Scientist: The target is an IS200/IS605 family transposase from Bifidobacterium callitrichidarum, possibly just one domain of it, and the design is a 64-residue minibinder.

The target sequence is MIMVYDCLMEENWNDWRTGRHVVYNLRAHIILTPKYRREIMTRRVTRLLEQVFGEVCTRFECTLESFEAIQGHAHLLIGYTPKTQLSTLIMSLKTNSSKQLRDQHWPETDQAFHDKHFWTPSYCIAAAGEDPIETMNQYIENQDKPRRKYDKKQRS

The starting binder is EKKYRVEPHQPHPKSSESKKLSKFLEKYLDENGKVVVKEKDLDDFINKALKLGVFLIINIPPDQ

Computed backbone of the complex, before any changes:
């Protein structure tokens, strides 16, 4: 007996034939790195980041499909469109999240805002489903070495 | 004019894809062999590179 499963899936995708299928299938995995890594990515910081990232994505007619803080890095899965200016979107994600975090005055972010930058200058972007997340984290860490909160010359 | 240093990386290196990537990148190489992309070209560059199955590290230059 042949399952009708494939036919039902095609009916569920009727909207995509107007060109929206191409729009909904474009997804990027983006990694943003805070200067202080895990020390700054507390639960309340990541909760605010997710809220802000979602709002920014919506303004760009994109969708924040998932957000996780993994090993001190912000990992975003974003559904975008062929018209989306990805570098502009990423700059807006950094700028808006940094402003919202600064306005909270939470102690774990004090050093980052004393140094004027919450995020490192680099970011990573890939088409969704291409790469192991940990490999991408290591590559971006090698670009932007974390700034220590304290002098490395502490006695051991 | 603002320029961005880009580091493309192939997570699954296949010889045919490596050749397509190298050919795509040739027009963005500076005199030192580094990939540099003008700000006006960056969004088009990202879109085309992602279709080649690479991940990109985009480095925002320091103040100019």
């Amino acid at each position: 007996m042949i399952m009708v499963y494939d036919c039902l899936m095609e009916e569920n995708w009727n909207d995509w034939r107007t060109g929206r299928h191409v729009v909904y299938n474009l997804r990027a995995h983006i990694i943003l790195t805070p200067k202080y890594r895990r020390e700054i990515m507390t639960r309340r910081v990541t909760r605010l980041l997710e809220q802000v990232f979602g709002e920014v994505c919506t303004r760009f007619e994109c969708t924040l499909e998932s957000f996780e803080a993994i090993q001190g890095h912000a990992h975003l899965l974003i559904g975008y469109t062929p018209k989306t200016q990805l570098s502009t979107l990423i700059m807006s994600l950094k700028t808006n999240s940094s402003k919202q975090l600064r306005d909270q005055h939470w102690p774990e972010t004090d050093q980052a805002f004393h140094d004027k930058h919450f995020w490192t200058p680099s970011y990573c972007i890939a088409a969704a489903g291409e790469d192991p997340i940990e490999t991408m984290n290591q590559y971006i860490e090698n670009q932007d070495k974390p700034r220590r909160k304290y002098d490395k010359k502490q006695r051991s | 004019e603002k320029k961005y240093r880009v580091e493309p990386h192939q997570p699954h290196p296949k010889s045919s894809e490596s050749k397509k990537l190298s050919k795509f990148l040739e027009k963005y190489l500076d005199e030192n062999g580094k990939v540099v992309v003008k700000e006006k070209d960056l969004d088009d560059f990202i879109n085309k590179a992602l279709k080649l199955g690479v991940f990109l590290i985009i480095n925002i230059p320091p103040d100019q």

What does the site look like?

Colleague: It centres on the target strand from Y123 to A127, which pairs with the binder's third strand. On one side, target L86 and S87 meet the binder's second helix. On the other lies a target helix carrying M136, Y139 and Q143. All structures and outcomes here are computed, with each effect judged by comparing predicted interfaces, and nothing is measured.

Scientist: Each step mutates the best binder so far, the reference, beginning with the starting design. How is predicted binding affected by L56F?

Colleague: Negatively. Binder L56, in the third strand, forms backbone hydrogen bonds with target I125 and rests against it. Phenylalanine keeps both interactions, so the contacts don't explain the loss, though a rigid ring may fit less comfortably than leucine.

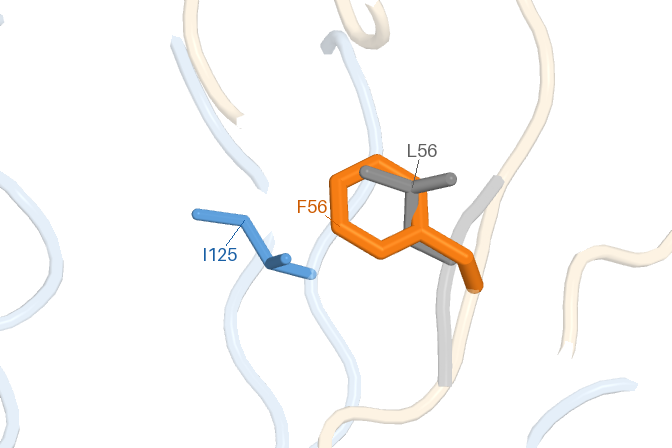
Binder mutation L56F beside target I125, with the old side chain gray, the new one orange and target residues blue. Here and below, any dashes link polar atoms that lie close in one sampled model; some don't hold up in repeat predictions, and the text doesn't count them.

Scientist: Summarise the predicted consequence of N59V.

Colleague: Reduced binding. Binder N59, further along that strand, hydrogen bonds to target S122. Valine has no polar group to do that, and instead lies against Y123 and pairs with its backbone. The binder moves, and its L56 loses the backbone pairing with target I125, so asparagine may help hold the strands in register.

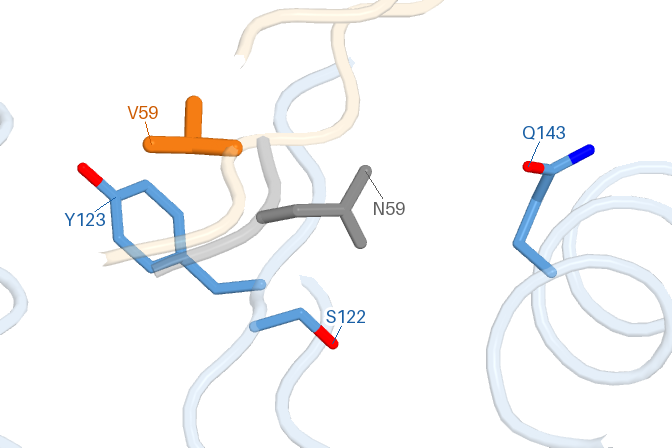
Binder mutation N59V with target S122, Y123 and Q143.

Scientist: Does P11R reduce the modelled affinity?

Colleague: No, it seems steady, and the reference keeps proline. Binder P11 sits in a loop touching target D131. Arginine adds a salt bridge to D131 and a hydrogen bond to the A127 backbone. Perhaps the cost of shedding water and ordering a long side chain cancels their value.

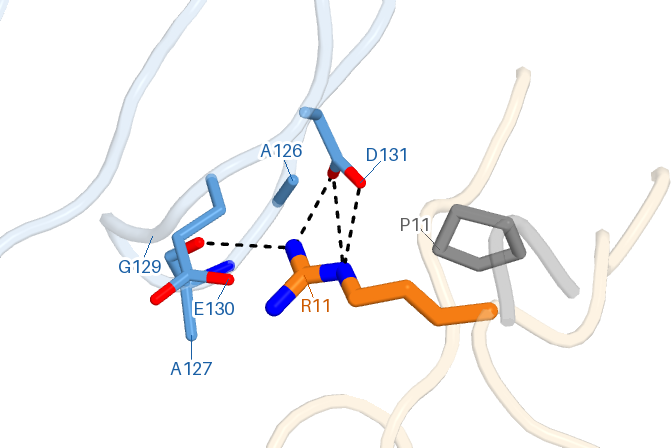
Binder mutation P11R near target A127, E130 and D131.

Scientist: What does E7P do to predicted binding?

Colleague: It harms it greatly. Binder E7, in the first strand, hydrogen bonds to target Q143, while the proline variant can't be placed on the target with any certainty. Proline lacks a backbone NH and bends strands, so the damage may extend to the binder's own fold.

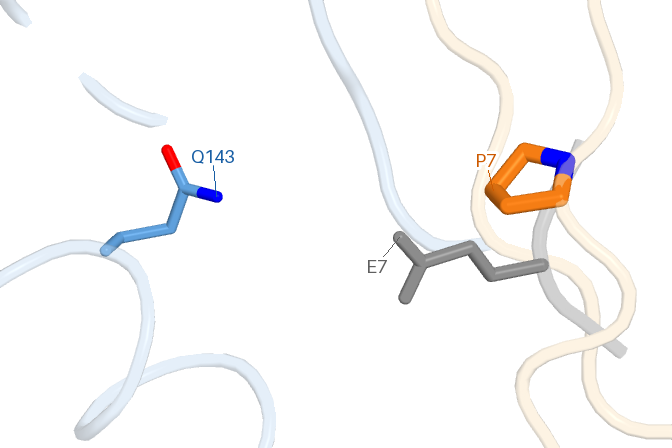
Binder mutation E7P with target Q143.

Scientist: Sum up L42Q for me.

Colleague: Much weaker predicted binding. Binder L42, in the second helix, leans against target S87. With glutamine, no reliable arrangement of the complex emerges. Although serine is polar, the leucine next to it may provide a nonpolar surface that supports both the helix and its seat on the target.

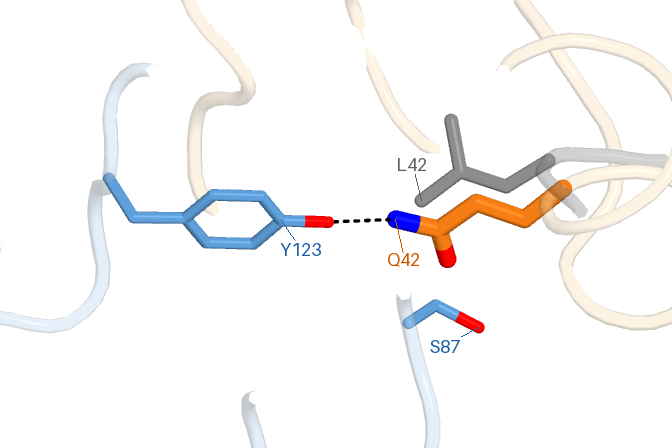
Binder mutation L42Q near target S87 and Y123.

Scientist: Is V54A expected to lower affinity?

Colleague: No, predicted affinity rises, and this becomes the reference. Binder V54, in the loop just before the third strand, only grazes target A126. Alanine brushes I125, A126 and A127, while binder F55 gains contact with target P132 and binder H9 loses it with Y139. The contacts give no clear cause, but a smaller residue may let the loop settle more easily.

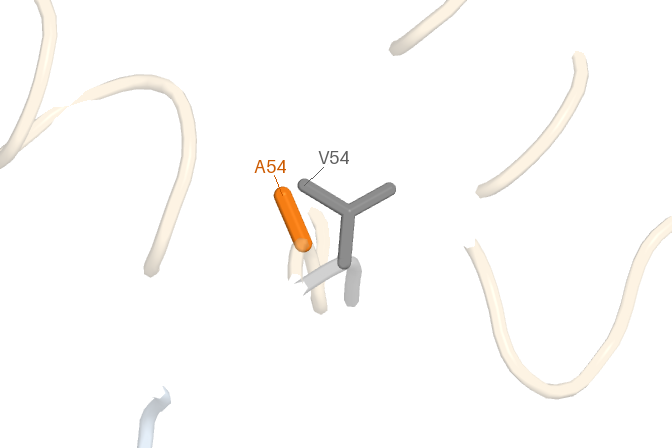
Binder mutation V54A, with no target residue near enough to be drawn.

Scientist: With A54 in place, how does I46K affect binding?

Colleague: Very negatively, by the prediction. Binder I46 projects from the second helix onto target L86, S87 and I125, a largely hydrophobic patch. The lysine variant has no trustworthy placement, probably because burying a charge there is costly.

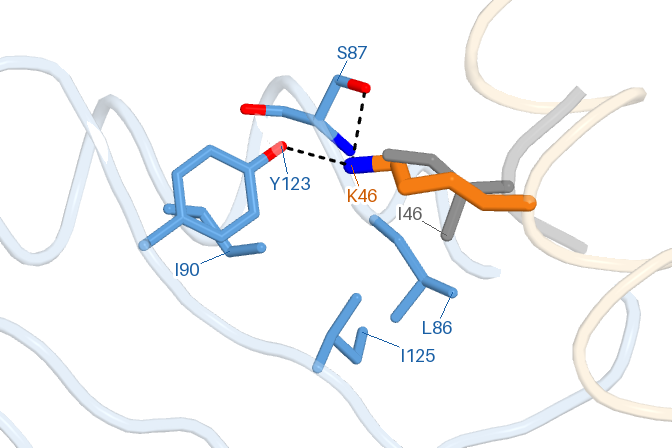
Binder mutation I46K among target L86, S87, I90, Y123 and I125.

Scientist: And the consequence of L42K?

Colleague: Sharply reduced binding in the model. Leucine's contact with target S87 again gives way to an uncertain complex. Neutral glutamine and charged lysine fare alike, which suggests that the loss of hydrophobic character matters more than charge itself.

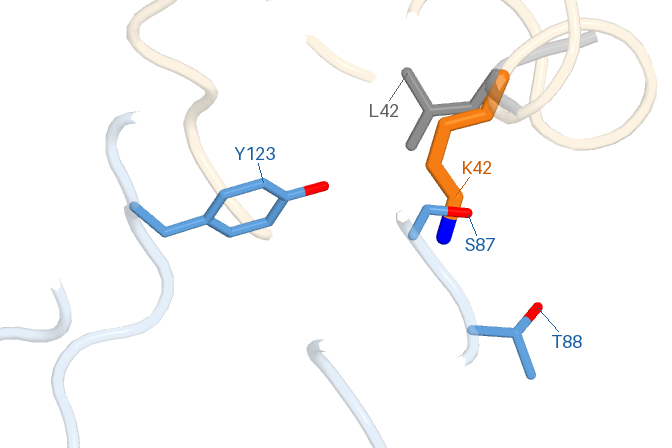
Binder mutation L42K, laid onto the earlier design's pose, with target S87, T88 and Y123.

Scientist: Does L56I weaken the predicted interaction?

Colleague: Yes, it seems to. Isoleucine preserves the backbone pairing and side-chain contact with target I125. Elsewhere, binder E7, H9 and I57 gain contacts, while binder F55 loses target P132 and T135. That mixed exchange doesn't settle the cause, but branching next to the backbone may suit this spot less well than leucine's shape.

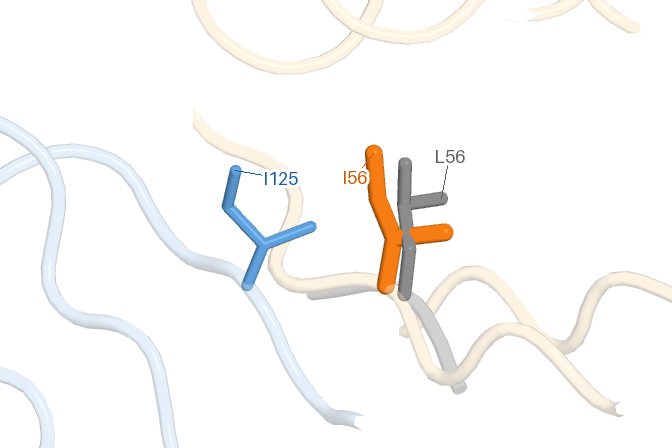
Binder mutation L56I beside target I125.

Scientist: How does binding respond to I58L?

Colleague: The prediction is far worse. Binder I58, in the third strand, pairs with the backbone of target Y123 and lies against that residue. Leucine does too, but the binder shifts, its I46 loses target I125, and its F55 loses P132 and T135. Here, branching next to the backbone may be what steadies the strand.

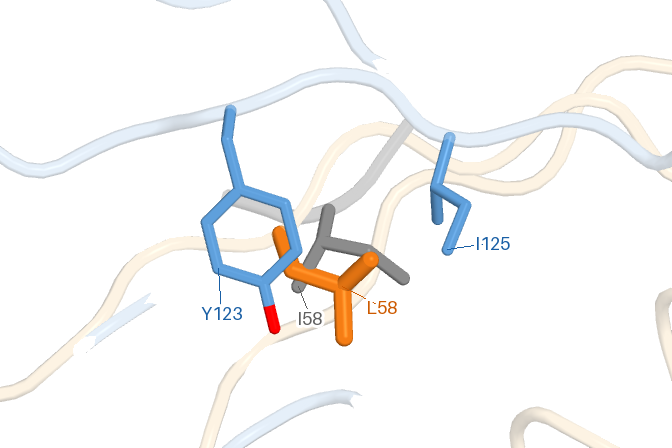
Binder mutation I58L with target Y123 and I125.

Scientist: Give me the result for A54I.

Colleague: Greatly reduced predicted binding. Alanine lightly touches target I125, A126 and A127, and isoleucine only skims A126 and A127. The binder is displaced and its F55 loses target P132. Since alanine also outperforms valine, this loop seems to have little tolerance for branched bulk.

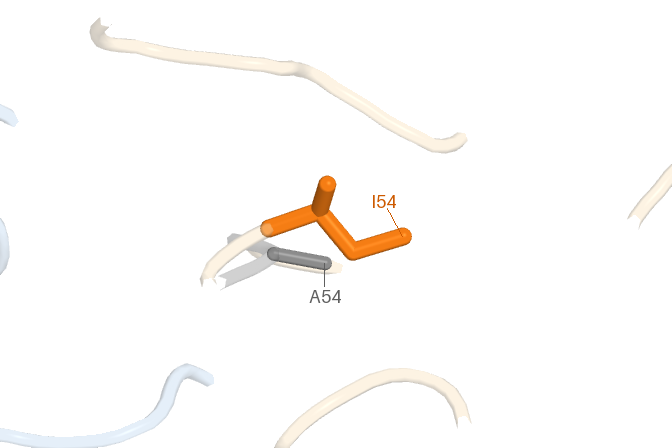
Binder mutation A54I, with no target residue within drawing range.

Scientist: Does I46F cost any affinity?

Colleague: No, computed affinity increases, and F46 joins A54 in the reference. Phenylalanine retains isoleucine's contacts with target L86, S87 and I125 and also reaches Y123. Binder L50 gains target Y80 and A127, and binder H9 regains Y139, although binder D43 loses a hydrogen bond to T88 and F55 loses P132 and T135. The ring probably fills this hydrophobic patch more completely.

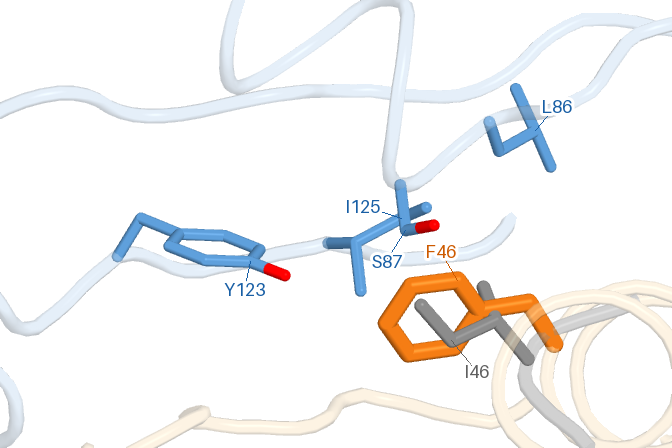
Binder mutation I46F among target L86, S87, Y123 and I125.

Scientist: How is modelled binding affected by I60P?

Colleague: Positively, so P60 is carried forward too. Binder I60, in the loop after the third strand, hardly reaches target P121 in the reference, whereas proline nestles against it. Proline also restricts the backbone, which may hold the strand's exit in a useful shape.

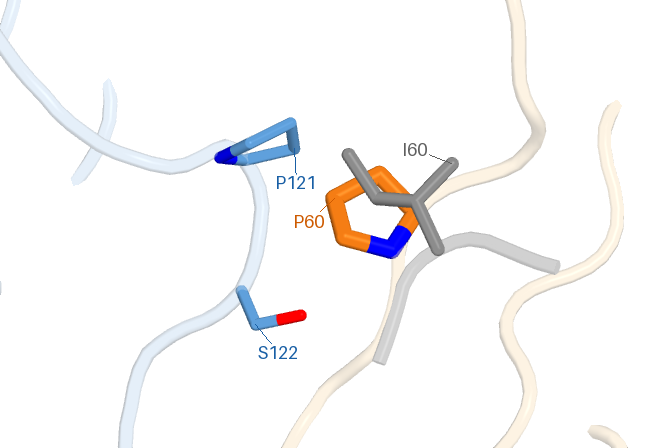
Binder mutation I60P with target P121 and S122.

Scientist: Summarise what H9M does.

Colleague: Predicted binding is essentially unaltered, and histidine stays. Binder H9, in a loop, both touches and hydrogen bonds to target Y139. Methionine keeps only the packing, and binder E7 and I57 lose contact with target Q143. That hydrogen bond appears dispensable.

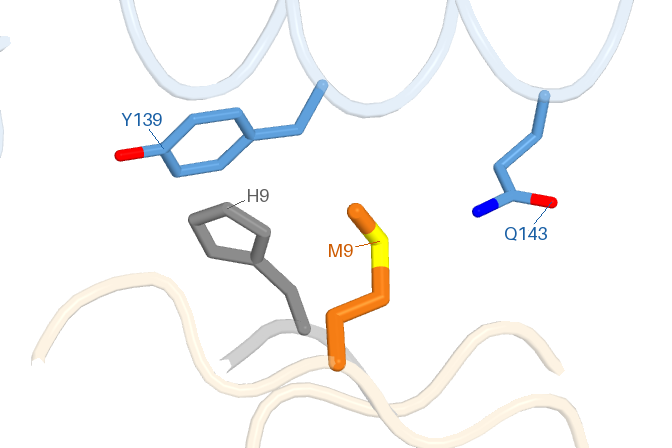
Binder mutation H9M near target Y139 and Q143.

Scientist: Does I58V reduce the expected affinity?

Colleague: No, it holds about level, and the reference is unchanged. Binder I58 now touches target I125 as well as Y123. The shorter valine gives up I125 but keeps the contact and backbone pairing with Y123, while binder E7 loses Q143 and L50 loses Y80. Valine shares isoleucine's early branch and leucine lacks it, so shape may matter more than size, though leucine's result comes from an earlier reference.

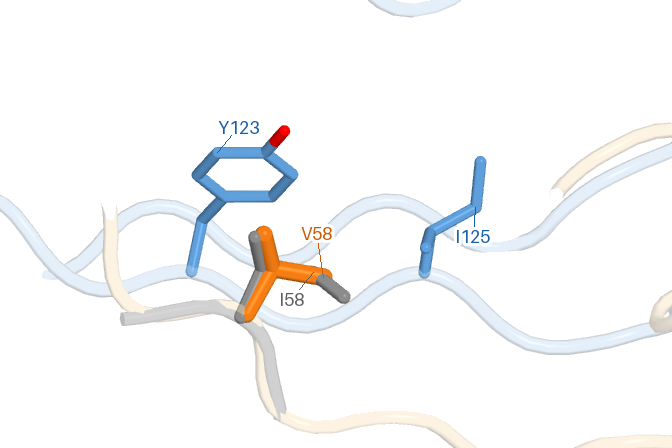
Binder mutation I58V with target Y123 and I125.

Scientist: What effect does L50Y have on binding?

Colleague: A strongly negative one in the prediction. Binder L50, in the second helix, sits against target Y80, I125, A126 and A127. Of these, tyrosine keeps only A127, reaching instead to L26 and R27 and hydrogen bonding to the backbone of N25 and R27. It seems too long for leucine's niche, and the new bonds don't appear to repay the lost packing.

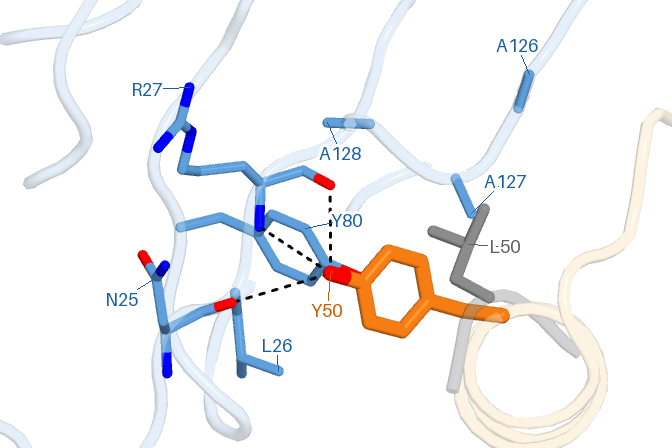
Binder mutation L50Y with target N25, L26, R27, Y80, A126 and A127.

Scientist: What is the upshot of H9R?

Colleague: Much the same predicted binding, so H9 remains. Arginine still lies against target Y139, hydrogen bonds to its backbone in place of histidine's bond, and extends to Q143. Binder P11 gains Y139 and F55 gains I140, while D43 loses its packing with S87. Taken with methionine, this suggests a permissive position.

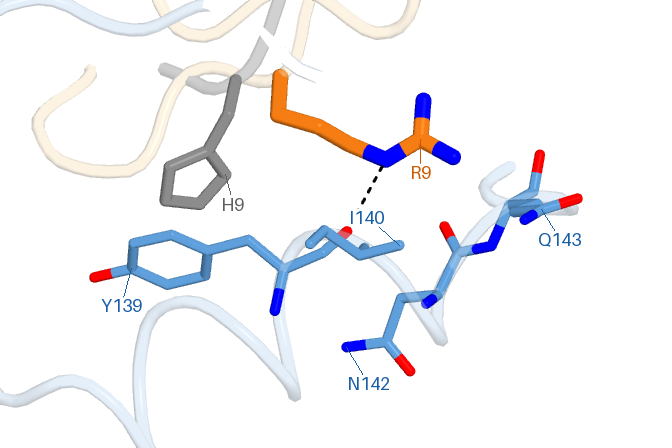
Binder mutation H9R with target Y139, I140, N142 and Q143.

Scientist: Does L56V lower the predicted affinity?

Colleague: Yes, steeply. Leucine's backbone pairing and contact with target I125 disappear, and valine lies against C124, Y139 and Q143 instead. Those belong to the side normally met by binder F55 and I57, suggesting that the strand has slipped or turned. Valine may be too short to anchor it, and with phenylalanine and isoleucine also falling behind, leucine's particular shape seems preferred.

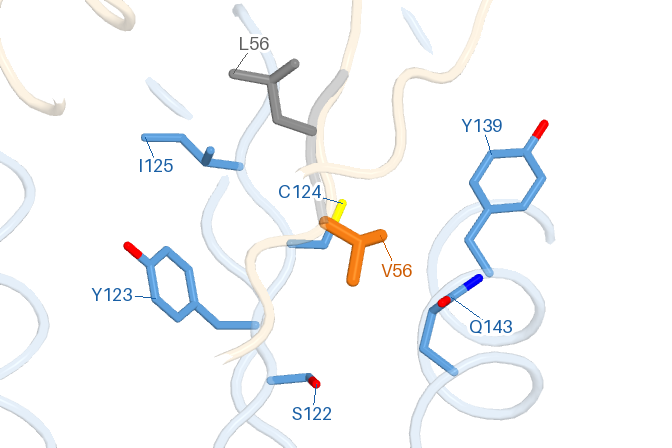
Binder mutation L56V with target Y123, C124, I125, Y139 and Q143.

Scientist: Which design comes out best overall?

Colleague: The one carrying V54A, I46F and I60P. Its predicted binding is far better than the start's, and its modelled interface is confident, with binder A54 now forming a backbone hydrogen bond to target A127.

Its sequence is EKKYRVEPHQPHPKSSESKKLSKFLEKYLDENGKVVVKEKDLDDFFNKALKLGAFLIINPPPDQ

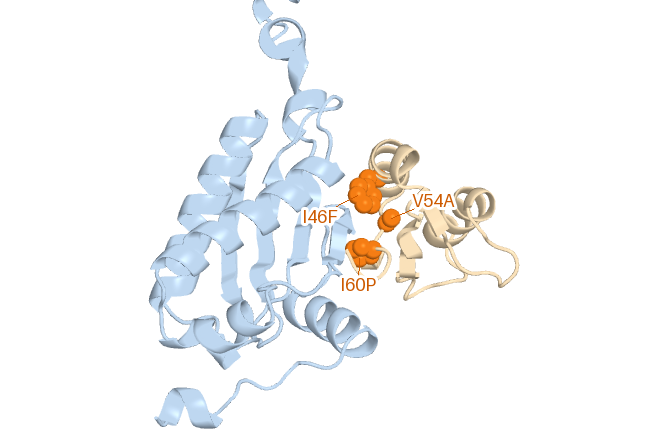
The whole final complex, with the target pale blue, the binder pale orange and the side chains that differ from the start as orange spheres.

Scientist: So what does this target want from a binder?

Colleague: The predictions favor a strand paired with target Y123, I125 and A127, with leucine at binder position 56, isoleucine or valine at 58, and asparagine at 59 to bond with target S122. They favor a small residue at 54 before the strand and proline at 60 after it. Binder F55 and I57 cover the side toward target Y139, though neither is varied here.

On the binder's helix, they favor leucine at 42 and 50, and phenylalanine at 46 to span target L86, Y123 and I125. Binder D43, also untested, hydrogen bonds to target L86 and S87. Binder loop positions 9 and 11 accept the substitutions tried, with no clear reward for extra polar contacts.

The things to avoid, by these predictions, are polar or charged residues at binder position 42, lysine at 46, tyrosine at 50, branched bulk at 54, proline at 7, and changes that unsettle the paired strand, even ones as modest as L56V or I58L.